A glutamate on one helix of the target sits among a leucine, an arginine and a glutamine, offering a binder both a charge to pair with and a surface to lean on. The target is a MoaD/ThiS family protein from Xylanibacillus composti, and the binder is a 122-residue nanobody. Every structure and outcome here is a computed prediction, untested by experiment.

Target sequence: MKVMFSANGKLREALKGDVELYIEASSCSLHDAIRLVGEQLQPGQRDLLLDEDQHTVHQHILLAVNDEMVTEDEWLRDGDRISVLMPMAGG

Starting nanobody: QVQLAESGGGLVQAGGSLRLSCAASGRTDDIYLMGWFRQAPGKERDFVAGIIWKEGIKYYADSVKGRFTITRDNYKNTLYLQMDSLKPEDTAVYYCKGLVEDDYTGGLDEVWGQGTLVTVSS

Predicted complex (target, then binder):
């Protein structure tokens, strides 16, 4: 299956743009997809997305699949678009 | 506790192939994720490929897609990296990493191997 991973702010810069995930599986949880993408980040950048123990996504981050807000328990399908939205400073 | 040991590095000509192995020992039932990273001289350590251990979900860095294949052997608790069509820019120390579940905290602990050197000559 193939899915798109998009972020904003400093996380988008750390990922160097959108990331296509080629996943050799019939299904994949958002939880697992996030951890795999997190491995591309340098340790100092990974804490933009995950807590220090990599247990949870930070509470201020919004997760969406196909423009609908979800939790990490969401199951992904081929062609899904994942959005990871950090709070942006005004102005 | 989990221990990782890499092997299979060496010198190879451009266009050649190598297979790296990473043997996991200890409490291997707690492994959540295994992956390969590499560090070229003077550069930061970069992700190469990863696998969610129990589900077999694989992910590759763009620079190695179509050339490298990550696989696992659940019976031997061994991670493999088949590296084909090697280029001089693939020269690096390759590290095996594990993310291991901590039963007490619910978090993920990092475990690293010692590294194995891969040199690709032009």
């Amino acid at each position: 299956m193939k899915v798109m991973f998009s972020a904003n702010g400093k996380l988008r810069e750390a990922l160097k743009g959108d990331v296509e995930l080629y996943i050799e599986a019939s299904s994949c949880s958002l939880h697992d997809a996030i951890r795999l993408v997190g491995e591309q980040l340098q340790p100092g950048q990974r804490d933009l997305l995950l807590d220090e123990d990599q247990h949870t996504v930070h509470q201020h981050i919004l997760l969406a699949v196909n423009d609908e807000m979800v939790t990490e328990d969401e199951w992904l399908r081929d062609g899904d678009r994942i959005s990871v939205l950090m709070p942006m400073a005004g102005g | 506790q989990v221990q990782l040991a890499e092997s299979g590095g060496g010198l190879v000509q451009a266009g050649g192939s190598l297979r790296l192995s990473c043997a996991a020992s200890g409490r291997t039932d707690d492994i959540y994720l295994m992956g390969w990273f590499r560090q070229a001289p003077g550069k930061e350590r970069d992700f190469v490929a990863g696998i969610i251990w129990k589900e077999g979900i694989k992910y590759y860095a763009d620079s190695v897609k179509g050339r490298f294949t990550i696989t696992r052997d659940n019976y031997k608790n061994t991670l493999y990296l088949q590296m084909d069509s090697l280029k001089p820019e693939d020269t690096a120390v390759y590290y095996c990493k594990g993310l291991v579940e901590d039963d007490y905290t619910g978090g993920l602990d990092e475990v690293w191997g010692q590294g194995t050197l891969v040199t690709v000559s032009s």

Residues are numbered sequentially along each chain, without an antibody numbering scheme. That glutamate is the target's E39, met by the nanobody's L33, F37, F47 and K97. Each round mutates the incumbent, the best nanobody so far, and is judged against it.

What does I52V/G107L do? In CDR2, I52 rests on the target's D32 and L36, while G107 in CDR3 only grazes target D53 and H55. The design ranks far lower, with no reliable binding mode. Trimming a hydrophobic contact or crowding a flexible loop could each be responsible.

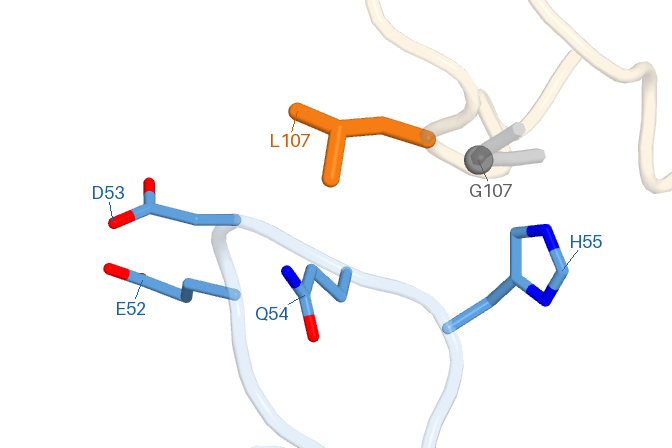
G107L near target D53, Q54 and H55, with the old side chain gray, the new one orange and target residues blue, as in all close-ups. Only one of the repeated predictions is pictured each time, with dashes for its possible hydrogen bonds; the text counts only contacts that most of the models share.

How does L33P/Y59M/L99F fare? L33 in CDR1 touches target E39, and L99 in CDR3 touches target Q54. Y59 in CDR2 covers the target's L21, L36 and Q40, hydrogen bonding to the last. The predicted effect is strongly negative, and the complex is too uncertain to read. Proline may distort the strand leaving CDR1, though the three mutations cannot be separated.

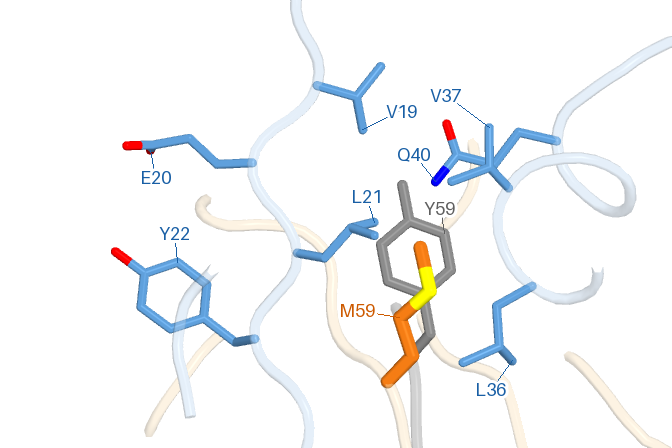
Y59M beside target L21, L36 and Q40.

What about L99I/G107K, in CDR3 next to target Q54 and the lightly brushed D53 and H55? The pair is predicted to impair binding severely. No trustworthy arrangement emerges, so there is no sign that lysine exploits the nearby aspartate.

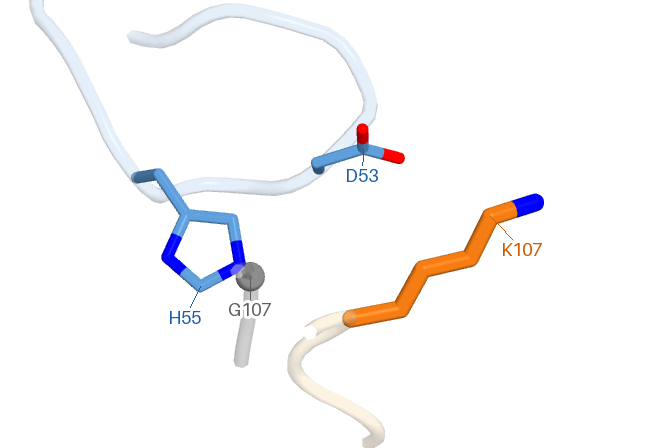
G107K with target D53 and H55.

What happens with Y32F/L99I? Y32 in CDR1 lies against the target's H31, D32 and R35 and hydrogen bonds to the first two, while L99 meets target Q54. The modelled interface deteriorates sharply, leaving no dependable pose. Phenylalanine lacks the hydroxyl for side-chain hydrogen bonds, but isoleucine's different branching may matter too.

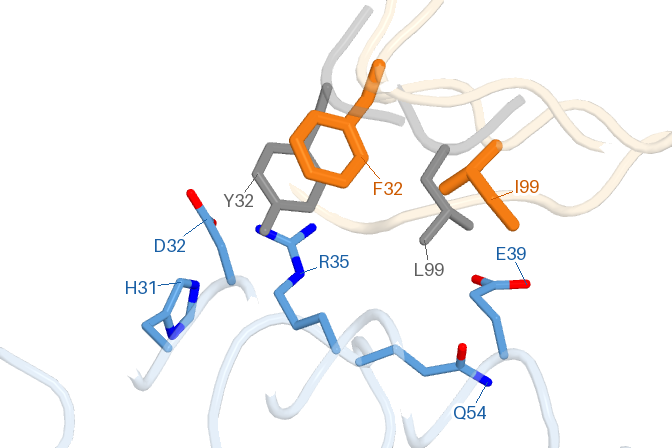
Y32F/L99I with target H31, D32, R35 and Q54.

And G50P, at a CDR2 glycine with no steady target contact? It ranks higher and becomes the incumbent. The proline ring settles against target L36 and E39, probably filling a small gap without much bulk.

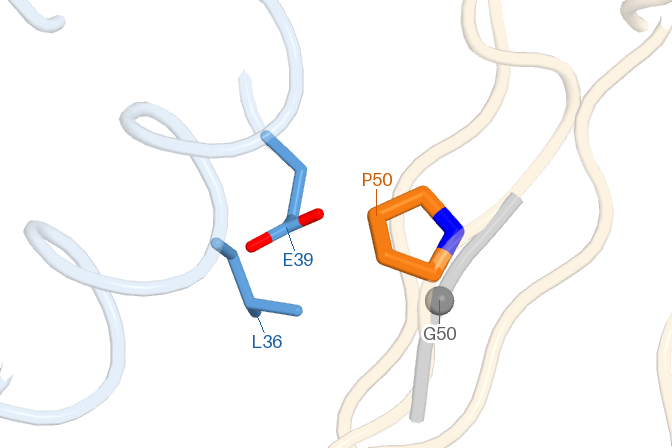
G50P next to target L36 and E39.

Where does P50G/K58V/Y59M lead? It undoes that proline's packing and replaces K58, which forms a salt bridge with target E24, and Y59, which now touches target V19 and L21 and hydrogen bonds to Q40. The combination is predicted to boost binding and is carried forward.

V58 still contacts target E24, M59 lies on L36 and Q40, and the restored G50 only skims L36. Flexible methionine may suit the helix surface, although no single mutation can take the credit. Evidently the salt bridge and the tyrosine's hydrogen bond are dispensable in this setting.

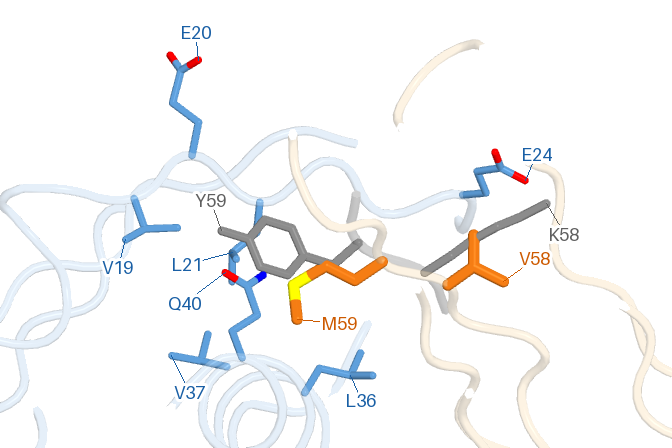
K58V/Y59M with target L21, E24, L36 and Q40.

How does I57Q/L99Y/L108H compare? I57 in CDR2 sits on target I23 and C28. L99 and L108 in CDR3 both touch target H55, and L108 also makes a backbone hydrogen bond with Q54. The design ranks much lower and cannot be placed with confidence. All three mutations add polar groups to nonpolar side-chain contacts, which may be costly.

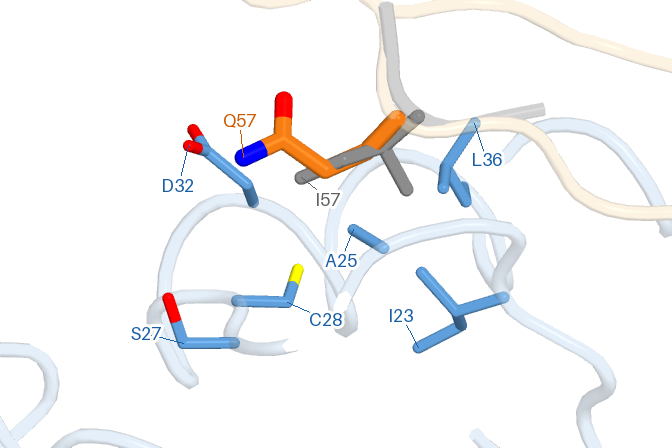
I57Q near target I23, A25 and C28.

What comes of Y32R/L99I, replacing the tyrosine at target H31, D32 and R35 and the leucine at H55? The predicted effect is heavily negative, with no credible docking. Arginine could pair with target D32, but it would also approach the positive R35, and the isoleucine remains a suspect.

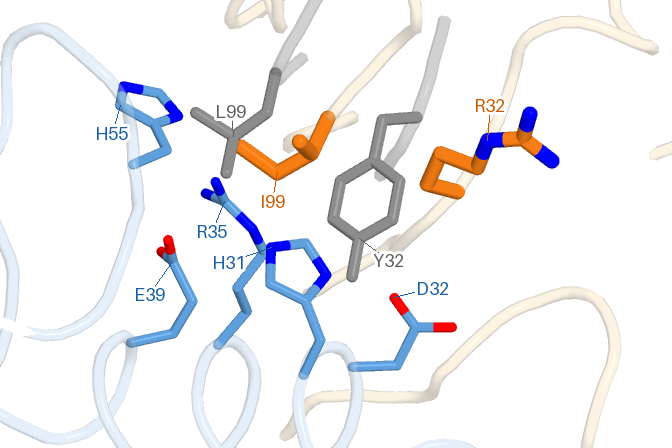
Y32R/L99I with target H31, D32, R35 and H55.

What follows from I51F/K97L/G107R? I51 in CDR2 and G107 scarcely reach target L36 and Q54, respectively. K97 in CDR3 forms a salt bridge with target E39, close to the like-charged R46. The modelled interface deteriorates badly. F51 stays marginal, R107 meets target D53, and L97 hardly reaches E39, while Y32 loses target H31. The missing salt bridge is a plausible cause, suggesting that it outweighs any repulsion from R46.

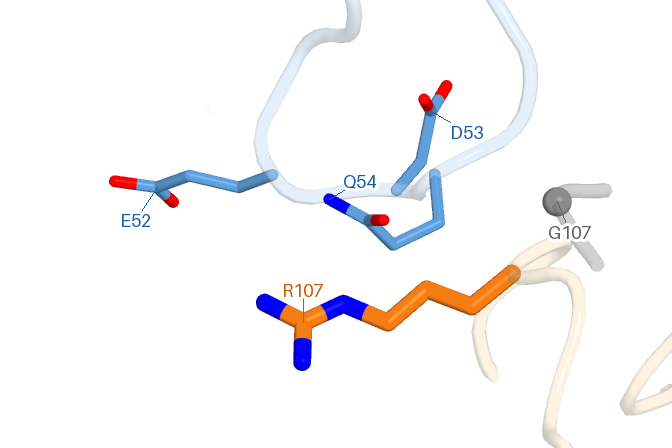
G107R beside target E52, D53 and Q54.

How does the target take L33F/G50Y? L33 lies on its R35 and E39, and G50 just brushes its L36. The pair is predicted to diminish binding greatly, and no convincing complex forms. Two added rings may overfill a space that accepted a compact proline.

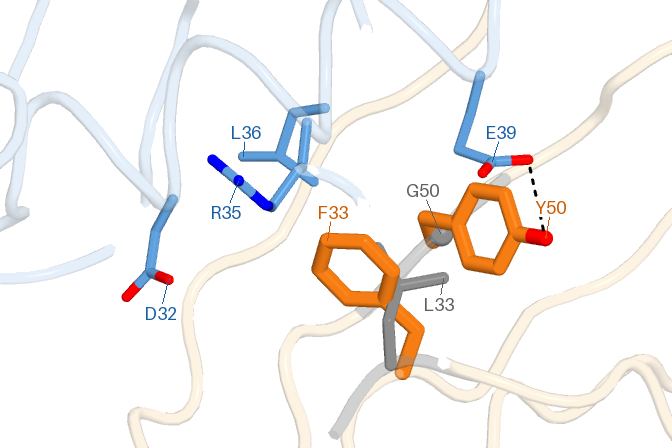
L33F/G50Y with target R35, L36 and E39.

What does G56H/L108Y bring? G56 in CDR2 is at the fringe of target E24, while L108 touches target H55 and bonds to the backbone of Q54. The modelled interface improves, and this design takes over as incumbent.

Y108 keeps both contacts and reaches target H31, adding packing and a hydrogen bond, while Y32 gives up its own bond to that histidine. H56 remains peripheral. A ring spanning two histidines is the likelier explanation, though neither mutation is tested alone.

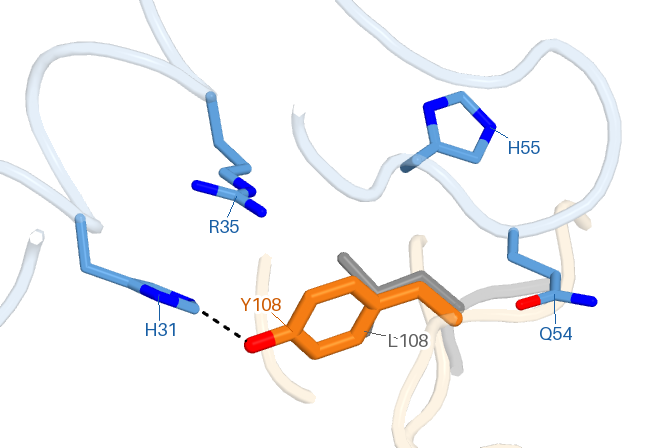
L108Y with target H31, Q54 and H55.

What is the effect of T105A/G106H in CDR3, where T105 touches target Q54 and G106 has no lasting contact? The ranking is essentially unchanged, so the incumbent stays. A105 still meets target Q54 and H106 merely grazes T56, suggesting that this stretch has some latitude.

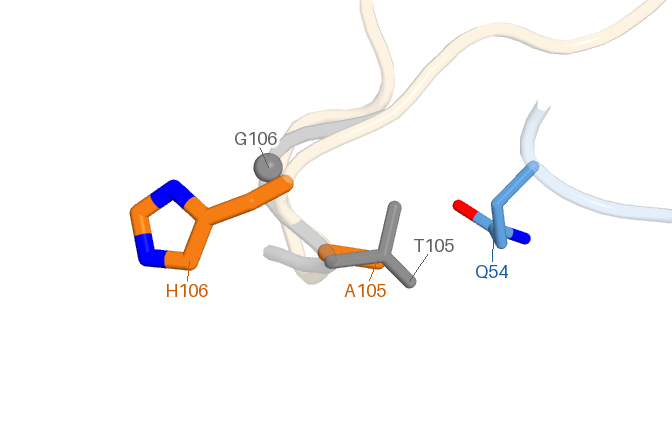
T105A/G106H near target Q54.

What about E55A/Y108S/E110Y? E55 in CDR2 hardly meets target D32, and Y108 spans target H31 and H55. E110 in CDR3 forms a salt bridge with target R46 and a hydrogen bond with H55. The design ranks far lower. A55 stays marginal, and S108 and Y110 both hydrogen bond to target E52. Those bonds apparently cannot make up for losing the ring at H31 and the charge pair with R46.

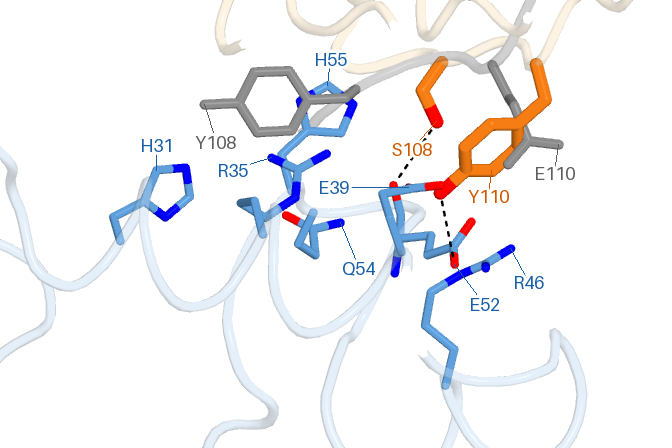
Y108S/E110Y with target H31, R46, E52 and H55.

How does Y32K/T105A do? Y32 covers target H31, D32 and R35, hydrogen bonding to D32, and T105 touches target Q54. A large loss of binding is predicted. K32 makes a salt bridge with target D32 but loses the ring's packing, and A105 only skims H55. Since T105A was tolerated alongside G106H, lysine is the likelier cause.

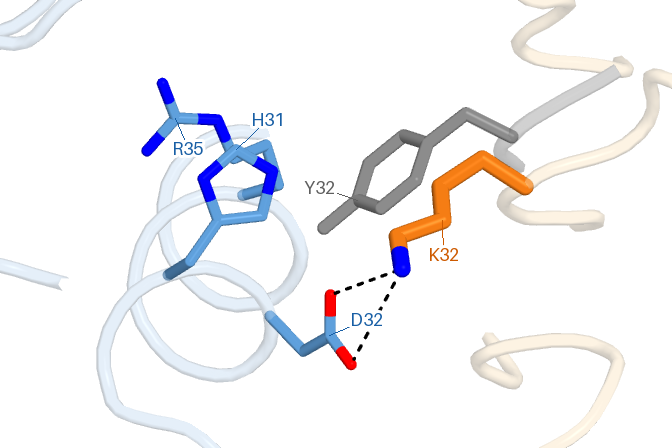
Y32K with target H31, D32 and R35.

What happens with I52S/T105W/Y108F? I52 rests on target D32 and L36, T105 on Q54, and Y108 on H31 and H55. The predicted effect is strongly negative. S52 loses steady contact, and W105 only brushes target H55. F108 lies against target H31, R35 and Q54, without the hydrogen bond to H31. Lost packing at position 52 and the missing hydroxyl may both contribute.

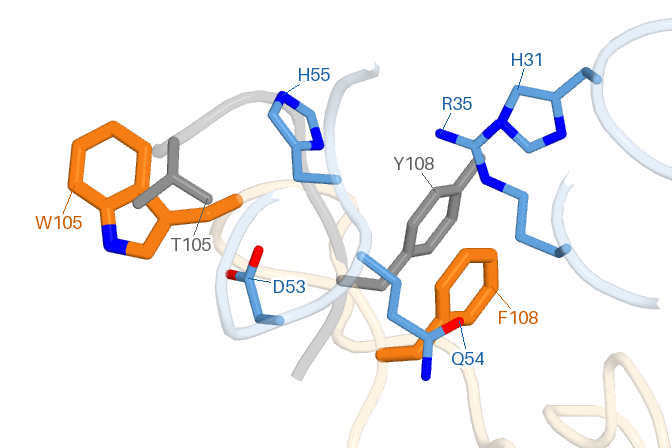
T105W/Y108F with target H31, R35, Q54 and H55.

How does Y32F/G50F/L99F compare? Y32 bonds to target D32, G50 grazes target L36, and L99 leans on target H55. The design ranks much lower, and its placement is unreliable. A missing hydroxyl and crowding by two new rings are both possible reasons.

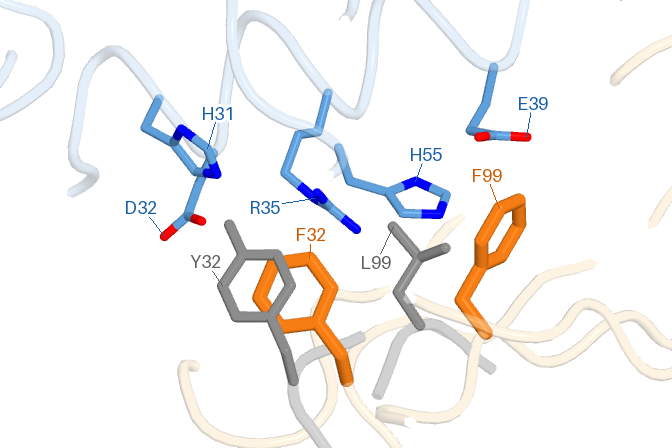
Y32F/L99F with target H31, D32, R35 and H55.

The best design is the incumbent from round 11, which carries G56H/K58V/Y59M/L108Y relative to the start. It ranks far higher than the starting nanobody, and its interface is predicted with confidence.

Final nanobody: QVQLAESGGGLVQAGGSLRLSCAASGRTDDIYLMGWFRQAPGKERDFVAGIIWKEHIVMYADSVKGRFTITRDNYKNTLYLQMDSLKPEDTAVYYCKGLVEDDYTGGYDEVWGQGTLVTVSS

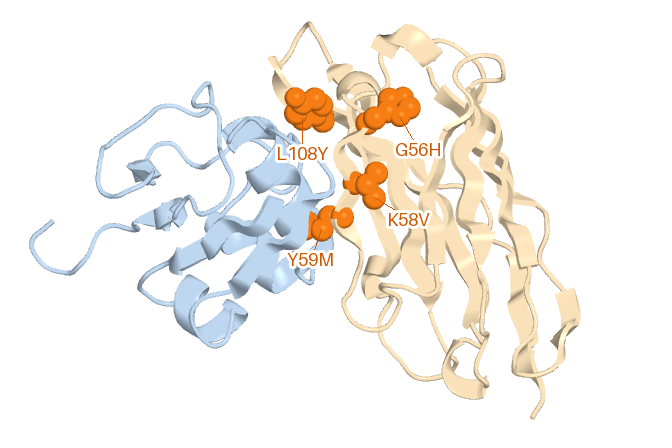
The whole final complex, with the target pale blue, the nanobody pale orange and side chains that differ from the start as orange spheres.

For this target, the predictions favor tyrosines at binder positions 32 and 108, where rings and hydroxyls engage the target's H31, D32, R35 and H55. They favor a positive K97 opposite target E39 and a negative E110 opposite target R46. Moderately sized hydrophobic side chains at binder positions 33, 52, 57 and 59 cover the target helix and its surroundings, with valine accepted at 58 and leucine retained at 99. The framework's F37 and F47 support the contact with target E39, and its residues 44 to 46 meet target Q42.

The predictions argue against aromatic rings at binder position 50, where glycine or proline fits, and against long side chains at 107. Every design that replaces Y32 or L99 also ranks far lower. These cautions all come from combined mutations, so they are firmer for the combinations than for any one position.